Client: The target is the bacterial large ribosomal subunit protein uL18, or possibly one domain of it: MSAQTTVRRKLRTRRKVRVAAAERPRLSVFRSSKHIYAQIIDDSKGVTLASASSAAVKTGTKTDTAAAVGKALAEAATAKGVTKVVFDRGAYRYHGRVKALADAAREGGLDF

The starting nanobody is: EVQLVESGGGLVQAGGSLRLSCVASGITLKNNLIAWYRQPPGNERDWVATIFDDVPAYADSVKGRFTVSRDNAKNTLYLQMNSLEPEDTATYYCWDLNKRIWGQGTLVTVSS

This is the structural model for those sequences.
Amino acid sequence: MSAQTTVRRKLRTRRKVRVAAAERPRLSVFRSSKHIYAQIIDDSKGVTLASASSAAVKTGTKTDTAAAVGKALAEAATAKGVTKVVFDRGAYRYHGRVKALADAAREGGLDF
Amino acid sequence: EVQLVESGGGLVQAGGSLRLSCVASGITLKNNLIAWYRQPPGNERDWVATIFDDVPAYADSVKGRFTVSRDNAKNTLYLQMNSLEPEDTATYYCWDLNKRIWGQGTLVTVSS
């Protein structure tokens, strides 16, 4: 096996790994004083694949509503065959409403 | 390059109306969360309104007076502001969840 052939295989393998890692869509969370929203975004195409918000789903406390939004997001995403995502909480801390949304999304079948 | 550009601000008397526009480029507003915020002089930015999946939501202080809408063909978000009060004086910004980018703002001054 020549050294030239080995180098080509190594470069092709690295490129395939980079492409695969770049394909995970991003779960972004936005929180206003009254509402919580989430989108799953395909950054390579600049489009939203699934979404959910407290404007459409309200139940119980703000934390209960955040969990319901997370569940609705997971249902919308899995219906389109999207399960593996990267969690993007922005500047928010991972607690309270943001945590409740994320935990419910995982329970609903999202992997992140 | 993603860019949000607000316009339509100005000086208006109390009880008057203005319509603000936010033109997006590099991102599609359809199926993306875009929000209006405002920053009163000397204060932090406050959430005003969101439109998401054709469902609007409003802060209590503007509910019934402000209407958010979207023109997907023009990739433009609107904020119709009616029955303006001096307390509505602020720089108004649009913001997107996809890239978490702010526009430059448009100043609204409501005089008594």

Where does it sit?

Consultant: On a strand face that includes the target's Arg26, Ser28, Phe30, Tyr37, Gln39, Ile41 and Asp88, beside its Ser32 to His35 loop. Numbering is sequential along each chain, with no antibody scheme. All structures and binding effects here are computer predictions, not laboratory measurements.

Client: What about swapping in glycine in place of the binder's Ala57 and aspartate in place of Arg100?

Consultant: Ala57, in CDR2, grazes target His35 and Tyr37. Arg100, in CDR3, forms a salt bridge with target Asp88, hydrogen-bonds to the Val29 and Asp88 backbones, and lies against Gly90. Predicted affinity falls, and no reliable pose emerges. Aspartate may repel Asp88, though glycine's flexibility could also contribute.

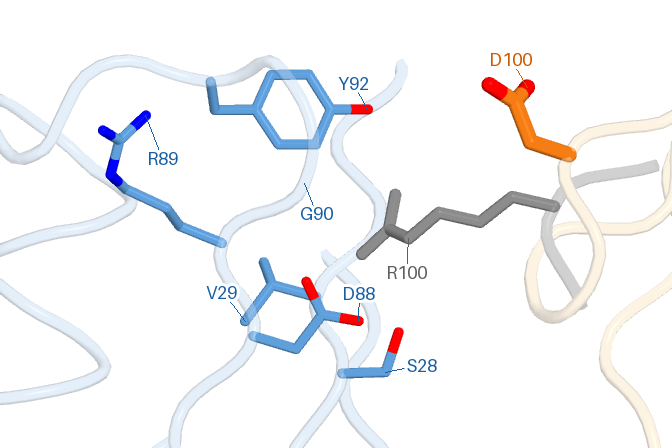
Aspartate in place of Arg100 near target Val29, Asp88 and Gly90, with the old side chain gray, the new orange and target residues blue. Throughout, dashed lines are the polar contacts of just the one model drawn; some don't hold up in repeat predictions, and the text doesn't count them.

Client: And arginine in place of Ala59, a CDR2 residue that brushes target Lys34?

Consultant: Predicted binding is essentially unchanged. Arginine finds no lasting partner, perhaps because it faces solvent. The starting design remains the incumbent, our best so far.

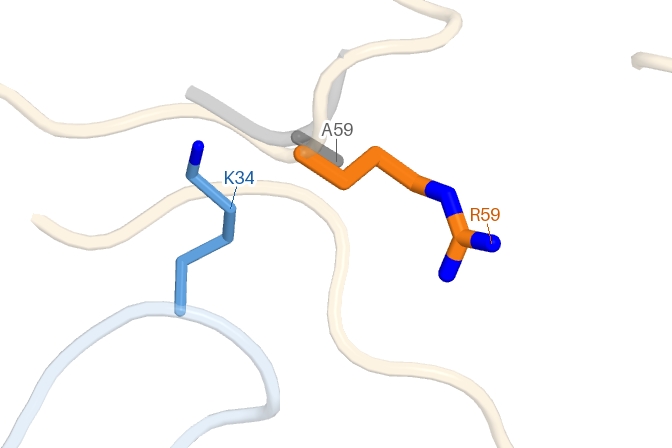
Arginine in place of Ala59, with target Lys34.

Client: Isoleucine in place of both Leu33 and Phe52?

Consultant: Leu33, in CDR1, rests on target Phe30 and Tyr37, and its backbone bonds to Gln39. Phe52, in CDR2, covers target Tyr37, Gln39 and Ser51 to Ser53. The modelled interaction gets much weaker, with no dependable pose. Isoleucine stays hydrophobic, so shape probably matters at one or both positions.

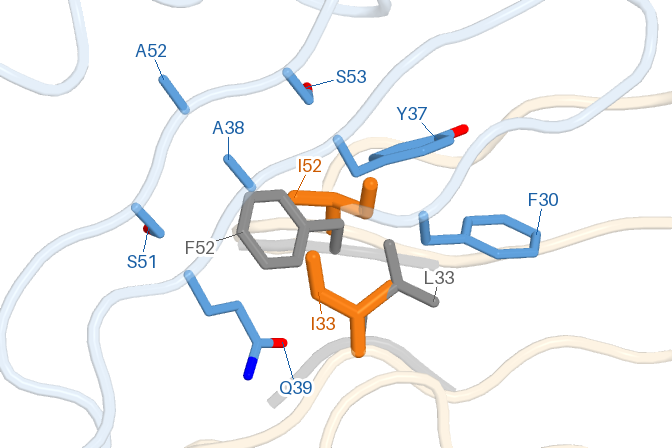
Isoleucine in place of Leu33 and Phe52, overlaid on the earlier pose by target Phe30, Tyr37 and Gln39.

Client: Glutamine in place of Leu97, which nestles from CDR3 against target Ser28, Val29, Phe30 and Gln39?

Consultant: Predicted affinity rises sharply, making this the incumbent. Gln97 still touches Phe30 and adds hydrogen bonds to Ser28 and the Val29 backbone, while binder Asn98 gains one to Gln39. A few contacts go, including Arg100's bond to Val29. The amide likely satisfies polar groups that leucine could only cover.

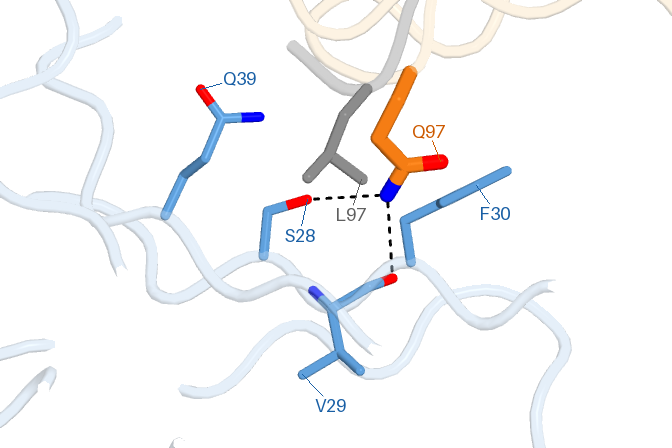
Glutamine in place of Leu97, among target Ser28, Val29, Phe30 and Gln39.

Client: Phenylalanine in place of both Leu33 and Arg100?

Consultant: Leu33 leans on target Phe30 and Tyr37; Arg100 pairs with target Asp88, though near the similarly charged Arg26. The combination is predicted to be very harmful, and the pose becomes uncertain. Crowding at 33, loss of the salt bridge, or both could be responsible.

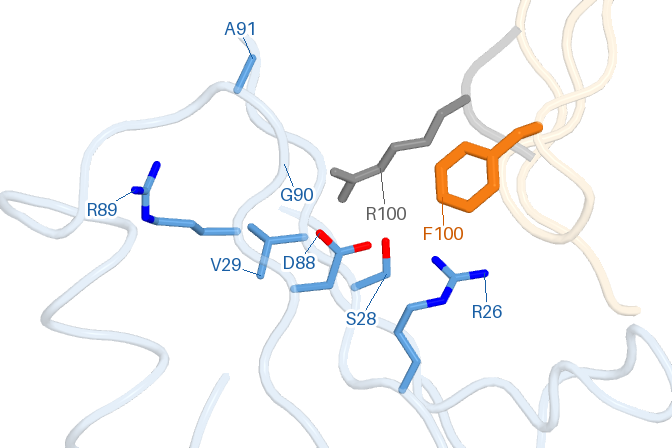
Phenylalanine in place of Arg100, near target Arg26 and Asp88.

Client: Alanine in place of Asn98?

Consultant: This CDR3 residue hydrogen-bonds to target Gln39, touches Ile41 and has a backbone bond to Arg26. Predicted binding is greatly reduced. Alanine keeps the Arg26 and Ile41 contacts but loses Gln39, suggesting that it does only part of asparagine's job.

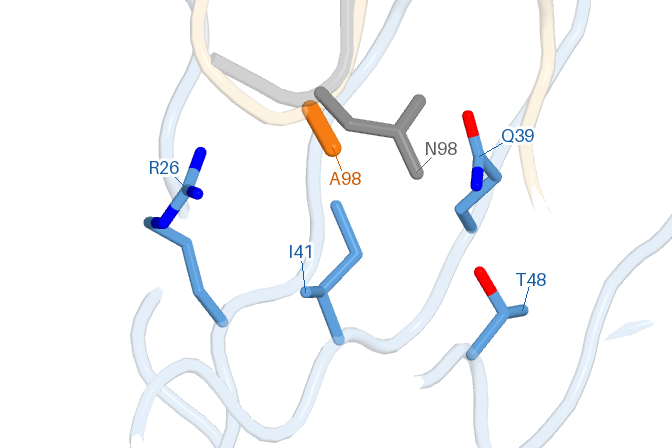
Alanine in place of Asn98, by target Arg26, Gln39 and Ile41.

Client: Aspartate in place of Ala57, with asparagine in place of Lys99?

Consultant: Ala57 only skims target His35 and Tyr37, and Lys99, in CDR3, has no lasting contact in the incumbent. The modelled interaction gets stronger, so both swaps carry forward. Asp57 forms a salt bridge with target Lys34 and a hydrogen bond to His35, and binder Tyr58's backbone now bonds to Lys34. Asn99 finds no steady partner. An acid plausibly suits this basic loop, but neither swap appears alone.

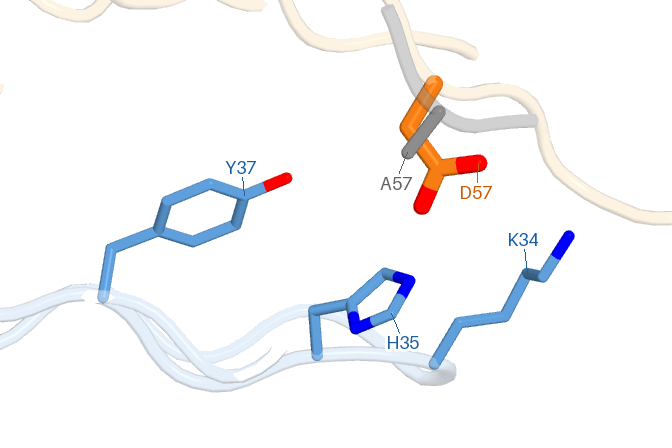
Aspartate in place of Ala57, beside target Lys34, His35 and Tyr37.

Client: Serine in place of Asn98, with its links to target Arg26, Gln39 and Ile41?

Consultant: Predicted affinity falls steeply. Serine preserves the hydrogen bonds to Arg26 and Gln39 but no longer reaches Ile41. Taken with alanine, this suggests the position needs both polarity and enough size to pack.

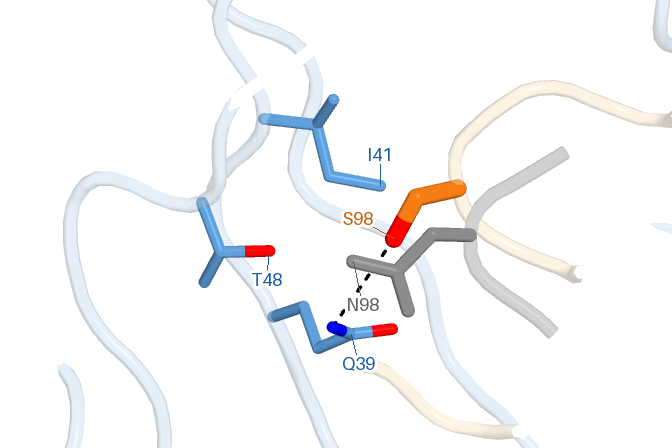
Serine in place of Asn98, near target Gln39, Ile41 and Thr48.

Client: Leucine in place of Phe52, plus alanine in place of Asn98?

Consultant: Phe52 lies across target Tyr37, Gln39 and Ser51, while Asn98 engages Arg26, Gln39 and Ile41. Together the swaps leave the modelled interaction far weaker. Leucine hardly reaches the ring's partners, and Ala98 loses the Gln39 bond. Since alanine is costly alone, leucine's share is unclear.

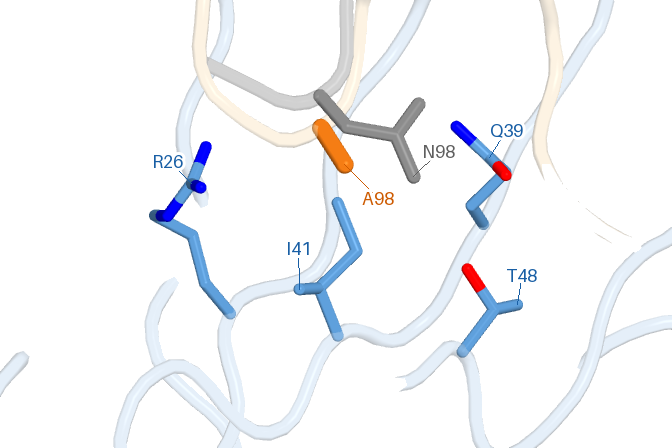
Alanine in place of Asn98, with target Arg26, Gln39 and Ile41.

Client: Glutamine in place of Val55, a CDR2 residue without a steady target contact?

Consultant: That is predicted to be harmful. Glutamine has no steady partner either, so the contacts offer no explanation.

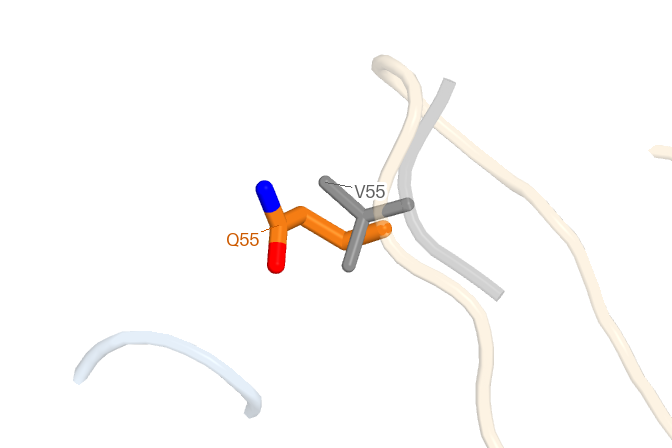
Glutamine in place of Val55, with no target residue close enough to draw.

Client: Valine in place of Ala35, which meets target Phe30 from CDR1?

Consultant: Predicted binding is severely reduced. Valine still meets Phe30, but binder Leu33 loses target Tyr37, Phe52 shifts from Ser51 to Ser53, and Asp57 trades its Lys34 salt bridge for a bond to Ser32. The extra bulk seems to displace the surrounding interface.

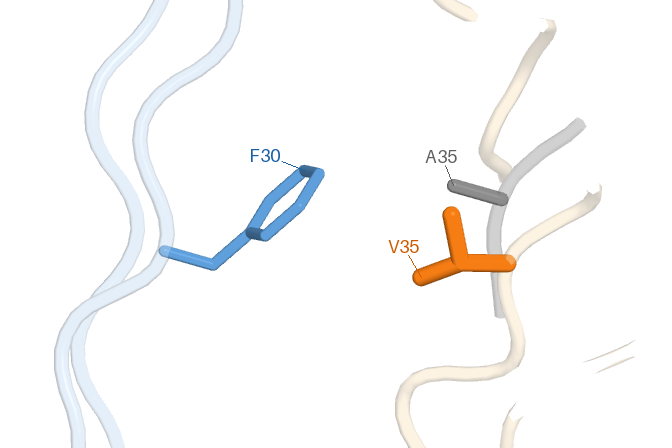
Valine in place of Ala35, against target Phe30.

Client: Methionine in place of Leu33 and aspartate in place of Phe52?

Consultant: Leu33 sits on target Phe30 and Tyr37, Phe52 on Tyr37, Gln39 and Ser51. There is a large fall in predicted affinity, and no trustworthy pose. Replacing a packed ring with a small charged group is probably costly, though methionine may contribute.

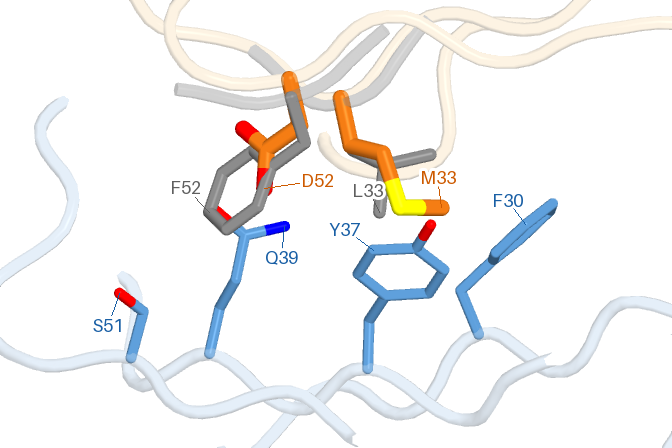
Methionine in place of Leu33 and aspartate in place of Phe52, overlaid on the earlier pose by target Phe30, Tyr37 and Gln39.

Client: What of alanine in place of Asn98 alone, now that the incumbent carries Asp57 and Asn99?

Consultant: Asn98 still contacts target Arg26, Gln39 and Ile41. The swap is again predicted to be very harmful. The Gln39 bond disappears, and a new one from binder Asn32 to target Thr48 apparently cannot compensate.

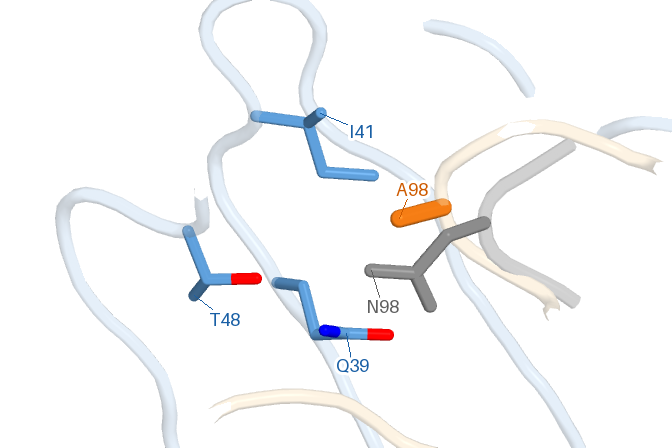
Alanine in place of Asn98, near target Gln39, Ile41 and Thr48.

Client: And glutamine in place of Val55 together with alanine in place of Asn98?

Consultant: Val55 has no regular partner; Asn98 has those same target contacts. The modelled interaction gets much weaker. Gln55 gains nothing and Ala98 gives up Gln39, consistent with each swap's separate result.

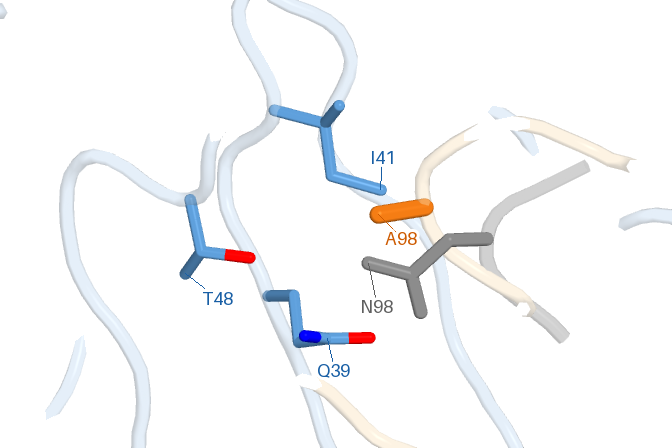
Alanine in place of Asn98, alongside target Gln39, Ile41 and Thr48.

Client: Aspartate in place of Asn31, and serine in place of Thr50?

Consultant: Asn31, in CDR1, lightly touches target Gln39 and Thr48; Thr50, in CDR2, presses on Phe30. Predicted binding is improved, and this step becomes the incumbent. Asp31 just brushes Gln39, and Ser50 keeps Phe30. Binder Asp57 gains hydrogen bonds to target Ser32 and Tyr37, while it and Tyr58 lose their bonds to Lys34. The smaller serine may let CDR2 settle differently, but the swaps' effects cannot be separated.

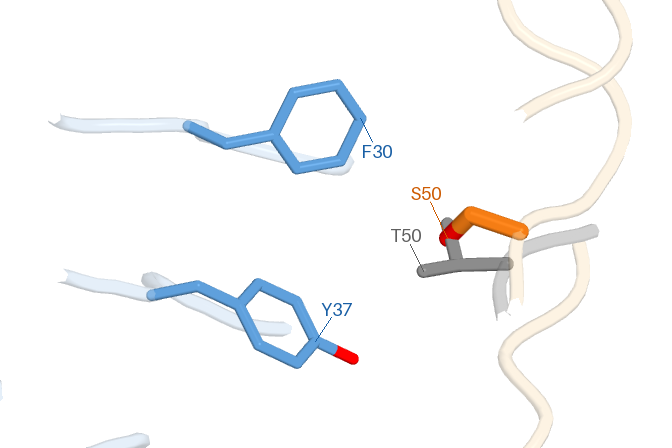
Serine in place of Thr50, by target Phe30 and Tyr37.

Client: Valine in place of Leu33, with threonine in place of Val55?

Consultant: Leu33 contacts target Phe30 and Tyr37, and Val55 now grazes target Ala55. Predicted affinity falls. Val33 keeps both rings and Thr55 packs against target His35 and Ala55, but hydrogen bonds go from binder Asp57 to target Tyr37 and from Asn98 to Thr48. Either swap may shift the fit, at a cost that new contacts elsewhere do not repay.

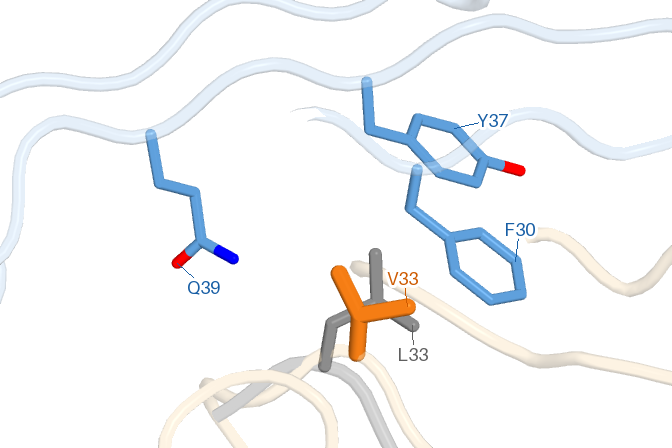
Valine in place of Leu33, near target Phe30, Tyr37 and Gln39.

Client: Which design comes out best overall?

Consultant: The one carrying Asp31, Ser50, Asp57, Gln97 and Asn99. Its predicted binding is greatly improved over the start, and its interface is modelled with confidence: EVQLVESGGGLVQAGGSLRLSCVASGITLKDNLIAWYRQPPGNERDWVASIFDDVPDYADSVKGRFTVSRDNAKNTLYLQMNSLEPEDTATYYCWDQNNRIWGQGTLVTVSS

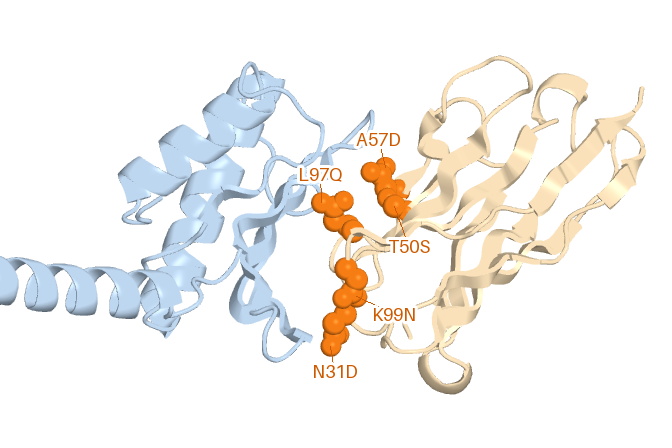
The final complex, with target pale blue, binder pale orange and side chains changed from the start as orange spheres.

Client: So what does this target want from a binder?

Consultant: The predictions favor close packing around its Phe30 and Tyr37, bordered by well-placed polar groups. The binder's Leu33 and Phe52 supply that packing, with small residues at 35 and 50. Every variant replacing Leu33 or Phe52 does worse, though always with a second swap present.

In CDR3, they favor glutamine at 97 for target Ser28 and the Val29 backbone, asparagine at 98 for Gln39, Thr48 and Ile41, and arginine at 100 for Asp88. Along the target's loop, binder Asp57 suits Ser32, His35 and nearby Tyr37, while framework Trp47 covers Ser32 and Ser33, and Asp60 pairs with Lys34.

They argue against shrinking Asn98, enlarging Ala35 or putting glutamine at 55 and, less certainly, against giving up the ring at 52 or the positive charge at 100.